The target is a DUF433 domain-containing protein from Nostocales, possibly a single domain of it: MEPQLIQSSPEILSGTPVFYGTRVPVQTLIDYLKAGESASHTLRERLDDFLEDFPTVSRVQATAFLESLCCKNKYRS

The starting binder is a 122-residue nanobody (VHH): DVQLVESGGGSVQAGGSLRLSCAASGRTDDILAMAWFRQAPGKEREFVVAILLIGGRTSYADSVKGRFTISVDNAKDTVYLQMNSLKPEDTAVYYCAAVTIFVPSYERGAYWGLGTQVTVSS

Predicted complex (target, then binder):
């Protein structure tokens, strides 16, 4: 079983959902991916920028969270 | 915003193989994931496989595991579905779908292609 991906605690940013074991909000990754922050950045480049800026978050945590966003509704066949 | 065009469908004998392609165009920068769904006559549309475009994580329906493989072109915006060991029950219209980071749900806000027919005869 994969470790927990997201943690919410009142002691961490007032309960803001963060990547487990970090103080980095999951919303920060979403914001990086949505931003037109730099011209010519692909989603892959924006993910790489996020991981460089927030090194306490691993690539596995980030991609697992993104998978959970797009695959949560996949219980039906 | 996003257009999806499937190709590669056709007729094949059981045990054979087909390779489907789905090319995305338009505002593709925000596509988070692409997927294949299929619908046989008289049945509900069912999930086949999805791939996260950043990181390459995949999720397969149990009925196709080991026989179907999804992949992504390095040039981006195109996904492929390699279908091996095809069975008559794989006969369906196959639809490509894409979700963005803004609305990452295939049930709402997904972009869909028009579908490509796959027919597997015994």
């Amino acid at each position: 079983m994969e470790p927990q991906l997201i943690q919410s605690s009142p002691e961490i940013l007032s309960g803001t959902p963060v990547f487990y074991g970090t103080r980095v909000p999951v919303q920060t990754l979403i914001d990086y991916l949505k931003a037109g922050e730099s011209a010519s950045h692909t989603l892959r480049e924006r993910l790489d920028d996020f991981l460089e800026d927030f090194p306490t978050v691993s690539r596995v945590q980030a991609t697992a969270f993104l998978e959970s966003l797009c695959c949560k509704n996949k219980y039906r066949s | 915003d996003v257009q999806l065009v499937e190709s590669g469908g056709g007729s094949v004998q059981a045990g054979g193989s087909l390779r489907l392609s789905c090319a995305a165009s338009g505002r593709t920068d925000d596509i988070l994931a692409m997927a294949w769904f299929r619908q046989a006559p008289g049945k509900e549309r069912e999930f086949v496989v999805a791939i996260l475009l950043i990181g390459g994580r995949t999720s397969y329906a149990d009925s196709v595991k080991g026989r179907f493989t999804i992949s992504v072109d390095n040039a981006k915006d195109t996904v492929y579905l390699q279908m091996n060991s095809l069975k008559p029950e794989d006969t369906a219209v196959y639809y490509c779908a894409a979700v963005t980071i803004f609305v990452p749900s295939y049930e709402r806000g997904a972009y869909w292609g028009l579908g490509t027919q796959v027919t597997v005869s015994s």

The site is largely helical. Target L33, L43, L47, L66, L69 and C70 offer nonpolar surface, with charged K34, R44, R46 and E67 among them. The nanobody meets it with D30, L32 and A33 of CDR1, L52, L53, I54 and R57 of CDR2, and I101, F102, P104 and S105 of CDR3. Residues are numbered sequentially along each chain, not by an antibody scheme, and all substitutions are in the binder. Every structure here, and every effect of a substitution, is computed rather than measured.

The first variant combines I54Y, S59L, S105D and Y106F and is expected to help. In CDR2, Y54 keeps the isoleucine's packing on target R44, L47 and L66 but gives up L33 and L43, while L59 reaches target C71 and R76, where serine had no steady contact. In CDR3, D105 trades a hydrogen bond to target N73 for a salt bridge with K74, and position 106 still only grazes the target. Binder D29 also gains a backbone hydrogen bond to target L43. The credit cannot be divided, and all four substitutions pass into the current lead.

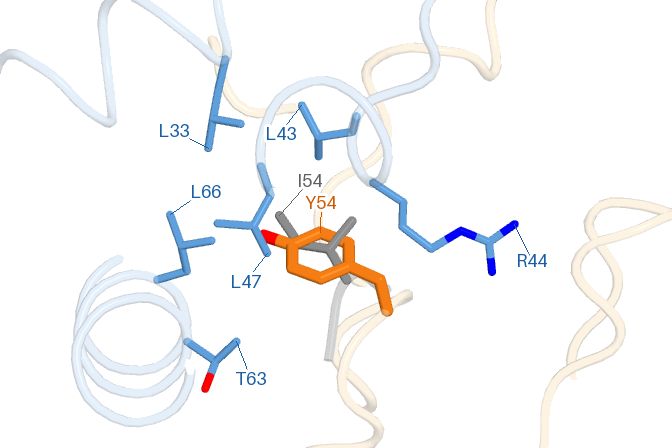
I54Y near target L43, R44, L47 and L66, with the old side chain gray, the new one orange and target residues blue. Only one of the repeated predictions is pictured each time, with dashes for its possible hydrogen bonds; a bond that most other predictions lack is treated as absent in the text.

D29E, L52I, Y54W and V99W together are expected to hurt badly. The variant has no reliable predicted pose, so there are no new contacts to compare. In the lead, D29 bonds to target L43 and R46, L52 and Y54 both pack on target L66, and V99 grazes target C70. Two added tryptophans may crowd the interface, but any of the four could be responsible.

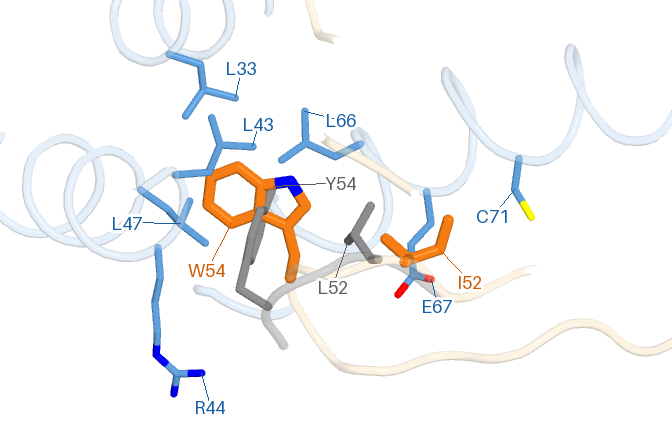
Y54W and L52I, with target L33, R44, L47, L66 and E67.

A variant with D29T, A33S and F102I is expected to hurt. T29 keeps the backbone bond to target L43 and packs on T42, but loses the bond to R46. S33 brushes target C70 much as alanine did. In CDR3, I102 hardly reaches target K34, on which the phenylalanine packed. An aromatic ring suits the long aliphatic stem of a lysine, so that loss may contribute.

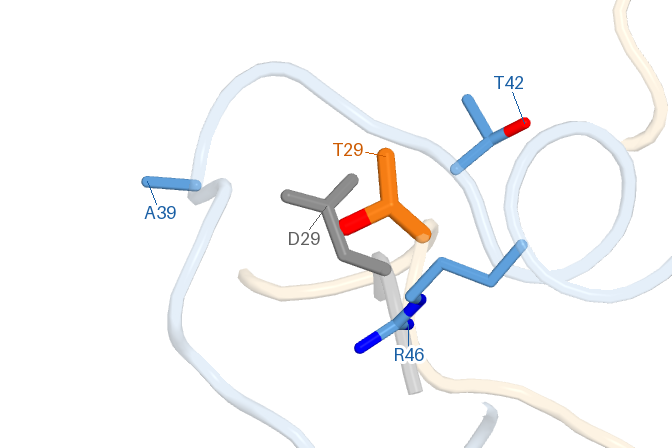
D29T beside target A39, T42 and R46.

With A50Q, L52I and R57G, all in CDR2, the expected effect is harmful. Q50 gains packing on target C71, and I52 shifts from target T63 and L66 to E67 and C70. Glycine gives up everything R57 provided: packing on target T63, A64 and E67, and the salt bridge to E67. Leaving that acid without its partner is a plausible cost, though it is not isolated here. The lead stays as it is.

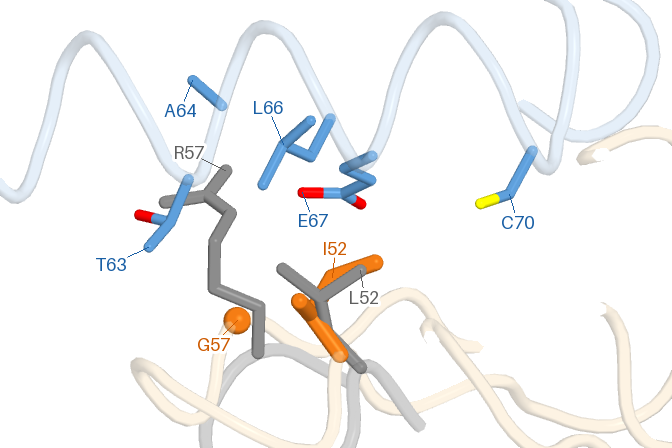
L52I and R57G, with target T63, A64, L66, E67 and C70.

L52Y alone is expected to hurt. The tyrosine leaves target T63 and L66 for E67, C70 and C71, much as isoleucine did. In CDR1, D29 loses its backbone bond to target L43 and L32 stops packing on that residue. Leucine's shape seems to suit the space by target L66, and a larger ring may unsettle the neighboring loop.

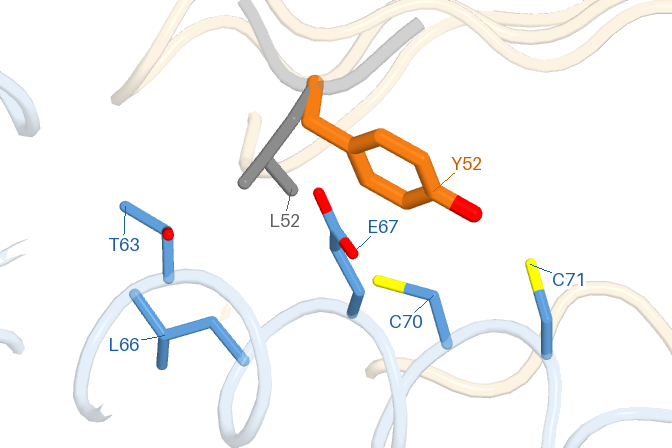
L52Y among target T63, L66, E67, C70 and C71.

The single CDR3 substitution I101H is expected to do serious harm, and the complex can no longer be modelled with confidence. I101 sits against target L33, K34 and L43, a mostly hydrocarbon surface. A flat, polar imidazole probably fits it poorly and would be costly to bury without a hydrogen-bond partner.

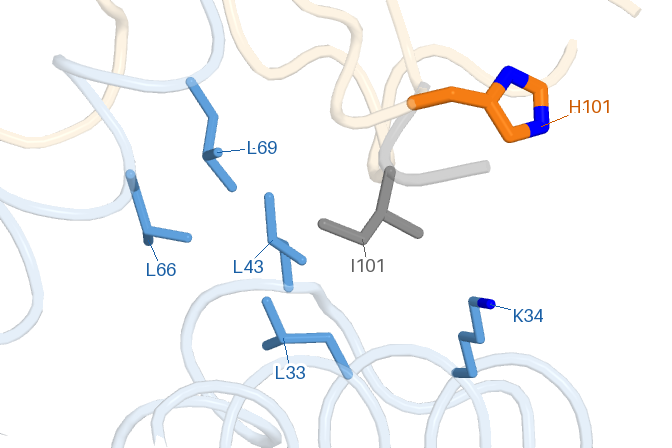
I101H near target L33, K34, L43, L66 and L69.

Combining D29P, L32N and P104S is expected to hurt severely, again leaving no dependable pose. Proline has no amide hydrogen, which could disrupt the backbone bonding of position 29 to target L43 and R46. The other two substitutions put polar groups where L32 packed on target L43 and L66 and where P104 packed on target L69. Each is a reasonable suspect.

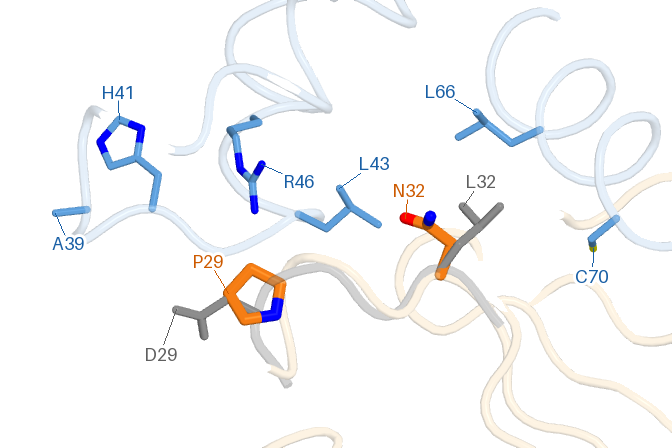
L32N and D29P laid onto the earlier design's pose, with target A39, H41, L43, R46, L66 and C70.

Next come D29N, L32G and L59M, which are expected to hurt. N29 keeps the bond to target R46 and picks up A39 and T42, but loses the backbone bond to L43. G32 only skims target L43 and leaves L66, while M59 holds target C71 but not R76. Binder F102 and F106 gain some packing, but the salt bridge from R57 to target E67 goes. The space left by removing L32 may be part of the cost.

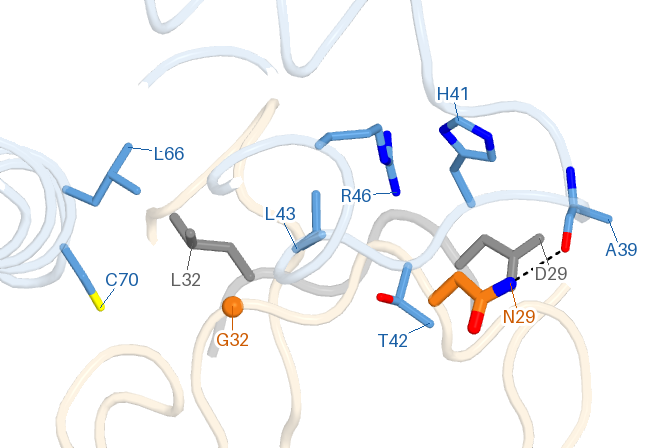
D29N and L32G, with target A39, T42, L43, R46 and L66.

For L32F, L59Q and I101V, the expectation is substantial harm, and the binder finds no trustworthy placement. The variant enlarges one residue that packs on target L43, shrinks another, and puts an amide where L59 met target C71 and R76. The aliphatic contacts may need a close match in size, but the three effects cannot be separated.

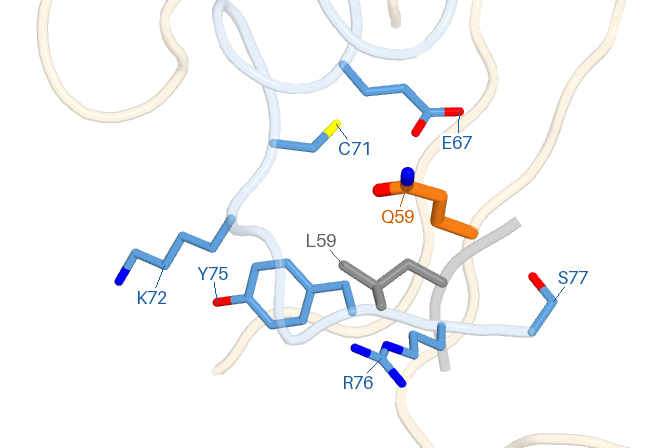
L59Q near target E67, C71, Y75 and R76.

Y54W, T58V and V99I are expected to hurt as a set. W54 adds target L43 to the tyrosine's contacts, I99 now packs on target C70, and V58 loses a faint touch on target E67. Meanwhile binder D29 and L32 both lose their hold on target L43, as they did with L52Y. Extra bulk in CDR2 may be gaining contact at the expense of CDR1.

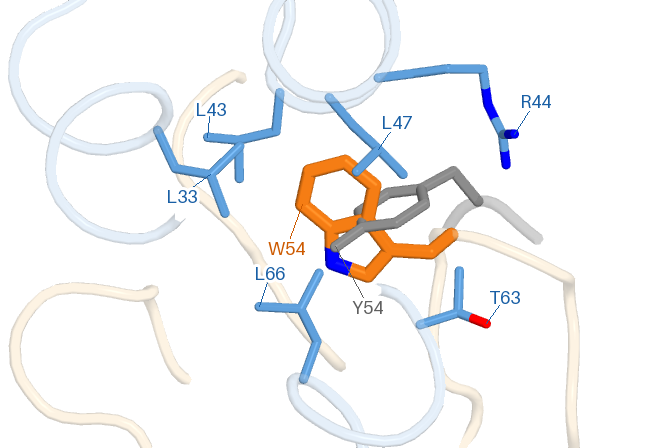
Y54W among target L33, L43, R44, L47, T63 and L66.

G55W, also in CDR2, is expected to help greatly. Glycine had no steady contact, whereas the tryptophan packs on target L43, R44, L47, T63 and L66. Neighboring Y54 gives up target L47 and gains T42. The broad indole appears to cover a largely nonpolar patch that glycine could not reach, and because this is the only substitution, the gain belongs to it. This variant becomes the current lead.

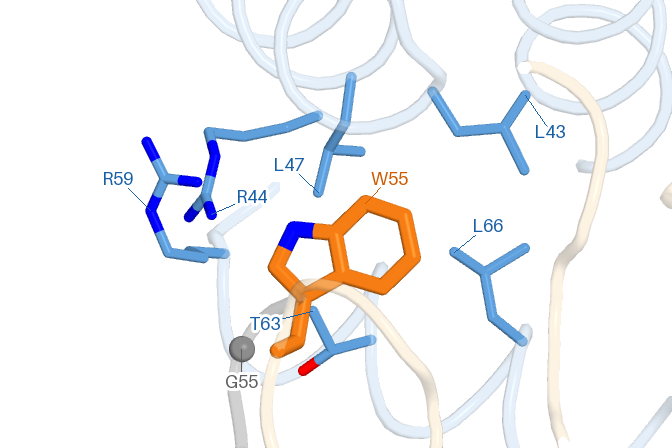
G55W, with target L43, R44, L47, R59, T63 and L66.

Adding D29T, V103N and A110G is expected to help. In the W55 lead, D29 only grazes the target from S40 to L43, and at R46. T29 packs on target A39, H41 and T42 and makes backbone hydrogen bonds with L43 and R46. Neither CDR3 position has steady contact before or after, and binder F106 eases off target C70. The contacts point to threonine, but it is not tested alone, and it also appeared in an earlier variant expected to hurt. All three substitutions are carried forward.

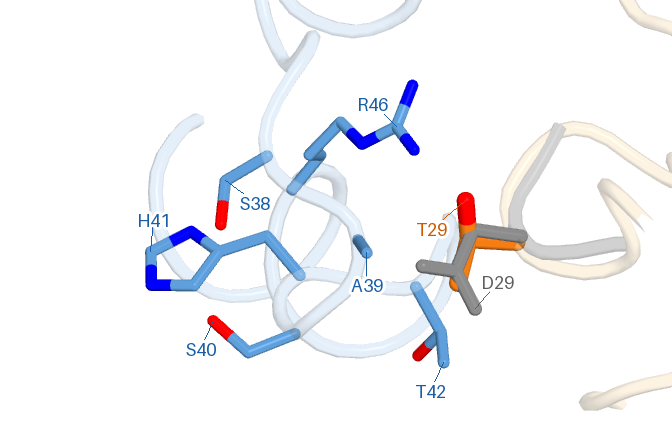
D29T along target S38, A39, S40, H41, T42 and R46.

I31P in CDR1 is expected to hurt. Both residues do little more than brush target L43, so the effect is probably indirect. Binder D30 gains packing on target L43, but T29 loses its backbone bond to that residue, and both T29 and Y54 come off target T42. Proline's restricted backbone may reshape the loop.

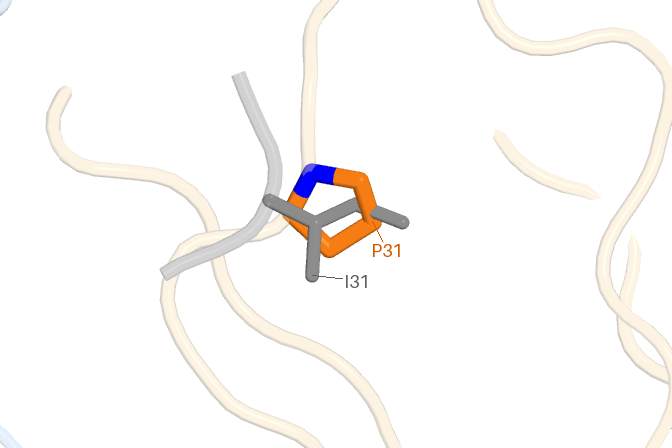
I31P, with no target residue close enough to be drawn.

From L32V alone, a large setback is expected. Leucine packs on both target L43 and L66, while the shorter valine scarcely touches L43. The T29 and Y54 contacts lost with I31P disappear here too. L32 seems to seat CDR1 by spanning the two target leucines, which fits the poor outcomes of the variants carrying asparagine, glycine or phenylalanine there.

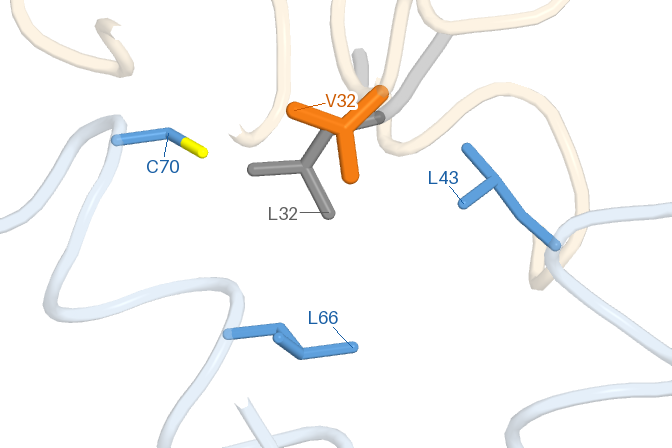
L32V beside target L43, L66 and C70.

F106A in CDR3 is expected to hurt sharply. The phenylalanine only lightly touches target C70, C71 and Y75, and alanine has no steady contact. Binder R57 also loses its packing on target T63 and A64. Such light direct contacts do not explain so large an effect; the ring may support the binder's own loops.

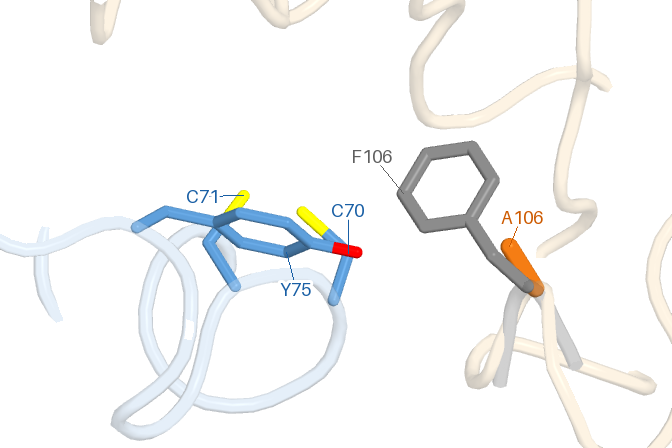
F106A near target C70, C71 and Y75.

Restoring the starting residue with Y54I is expected to hurt. Isoleucine still packs on target L43 and R44 but loses T42 and the backbone hydrogen bond to R44. Binder L52 and W55 gain contacts with target C70 and E67, respectively, while T29 slips from target T42 and L43, and L32 from target L66. With W55 present, tyrosine appears better shaped to hold both CDR1 and CDR2 in place.

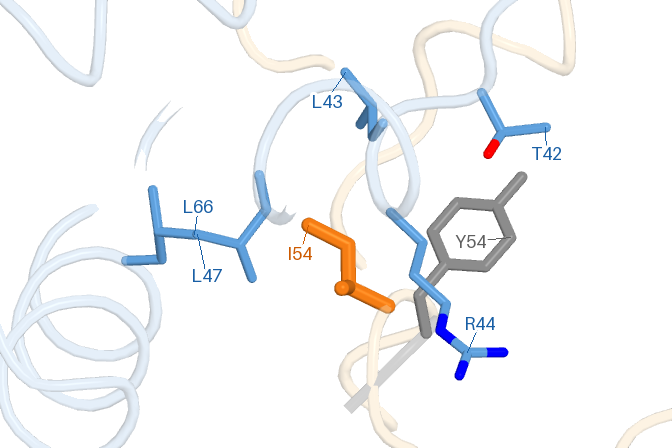
Y54I, with target T42, L43, R44, L47 and L66.

T29S, Y54I, W55G and L59S in combination are expected to hurt heavily. S29 retains only the bond to target R46. I54 spreads onto target L47 and L66, but G55 loses all of the tryptophan's packing. S59 exchanges packing on target C71, Y75, R76 and S77 for a hydrogen bond to E67, and binder I101 leaves target L43. The earlier single substitutions suggest that positions 54 and 55 explain much of the loss.

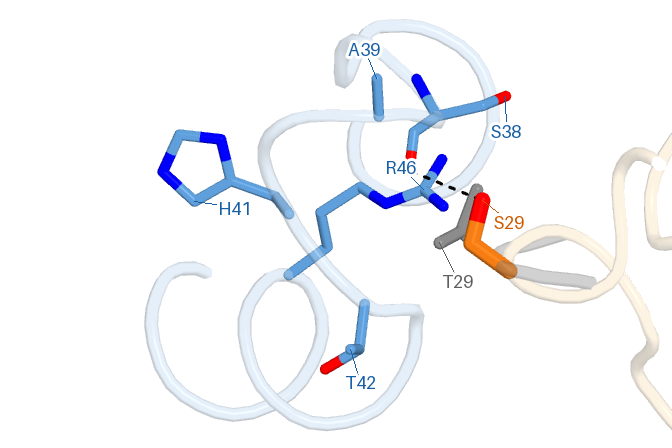
T29S beside target S38, A39, H41, T42 and R46.

A variant carrying T29F, W55R, R57M and P104Y is expected to hurt a great deal. F29 keeps just the bond to target R46. R55 packs on and hydrogen-bonds to target T63 but abandons the leucines, and its charge is a poor match for nearby target R44. Neutral M57 cannot form the salt bridge with target E67, while Y104 packs on target L69 as proline did. Binder L32 and L52 both leave target L66. Lost nonpolar cover and lost charge pairing probably both contribute.

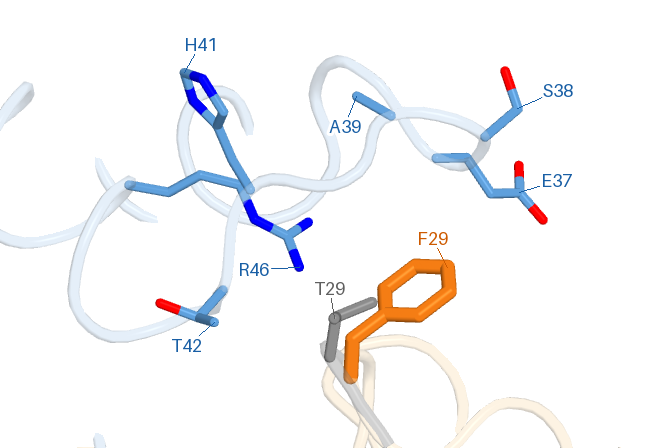
T29F near target E37, S38, A39, H41, T42 and R46.

The best design overall carries D29T, I54Y, G55W, S59L, V103N, S105D, Y106F and A110G. It is predicted to be far better than the start, with a confidently modelled interface: DVQLVESGGGSVQAGGSLRLSCAASGRTTDILAMAWFRQAPGKEREFVVAILLYWGRTLYADSVKGRFTISVDNAKDTVYLQMNSLKPEDTAVYYCAAVTIFNPDFERGGYWGLGTQVTVSS

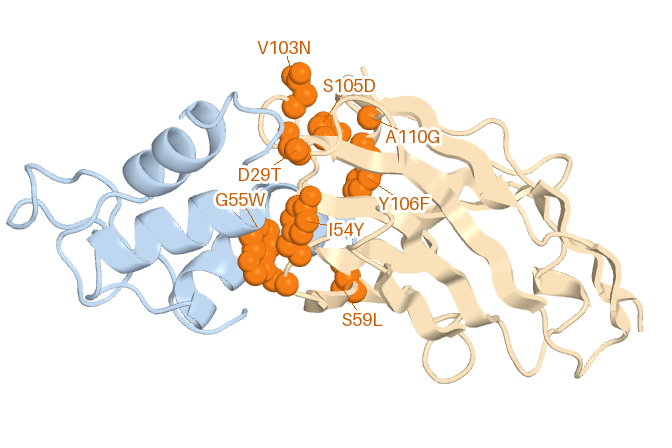
The final complex, with the target pale blue, the binder pale orange and side chains that differ from the start as orange spheres.

Against this target, the predictions favor close nonpolar cover of L43, L47 and L66. On the binder, that means tryptophan at 55, leucine at 32 and 52, and isoleucine at 101, which also reaches target L33 and K34. Tyrosine is favored at 54, against target T42, L43 and R44, and phenylalanine at 106 despite its light contact.

The support for the remaining positions is less direct. Binder T29 lies along target A39, H41 and T42 and bonds to L43 and R46. Binder D30, R57 and D105 pair with the opposite charges of target R46, E67 and K74. Binder F102 and P104 cover target K34 and L69, while L59 and framework F37 and F47 meet target Y75.

The predictions disfavor shortening binder L32 or F106, histidine at 101, proline at 31 and a bulky ring at 52. Added bulk looks most useful where it covers unused target surface without pulling CDR1 away from target L43.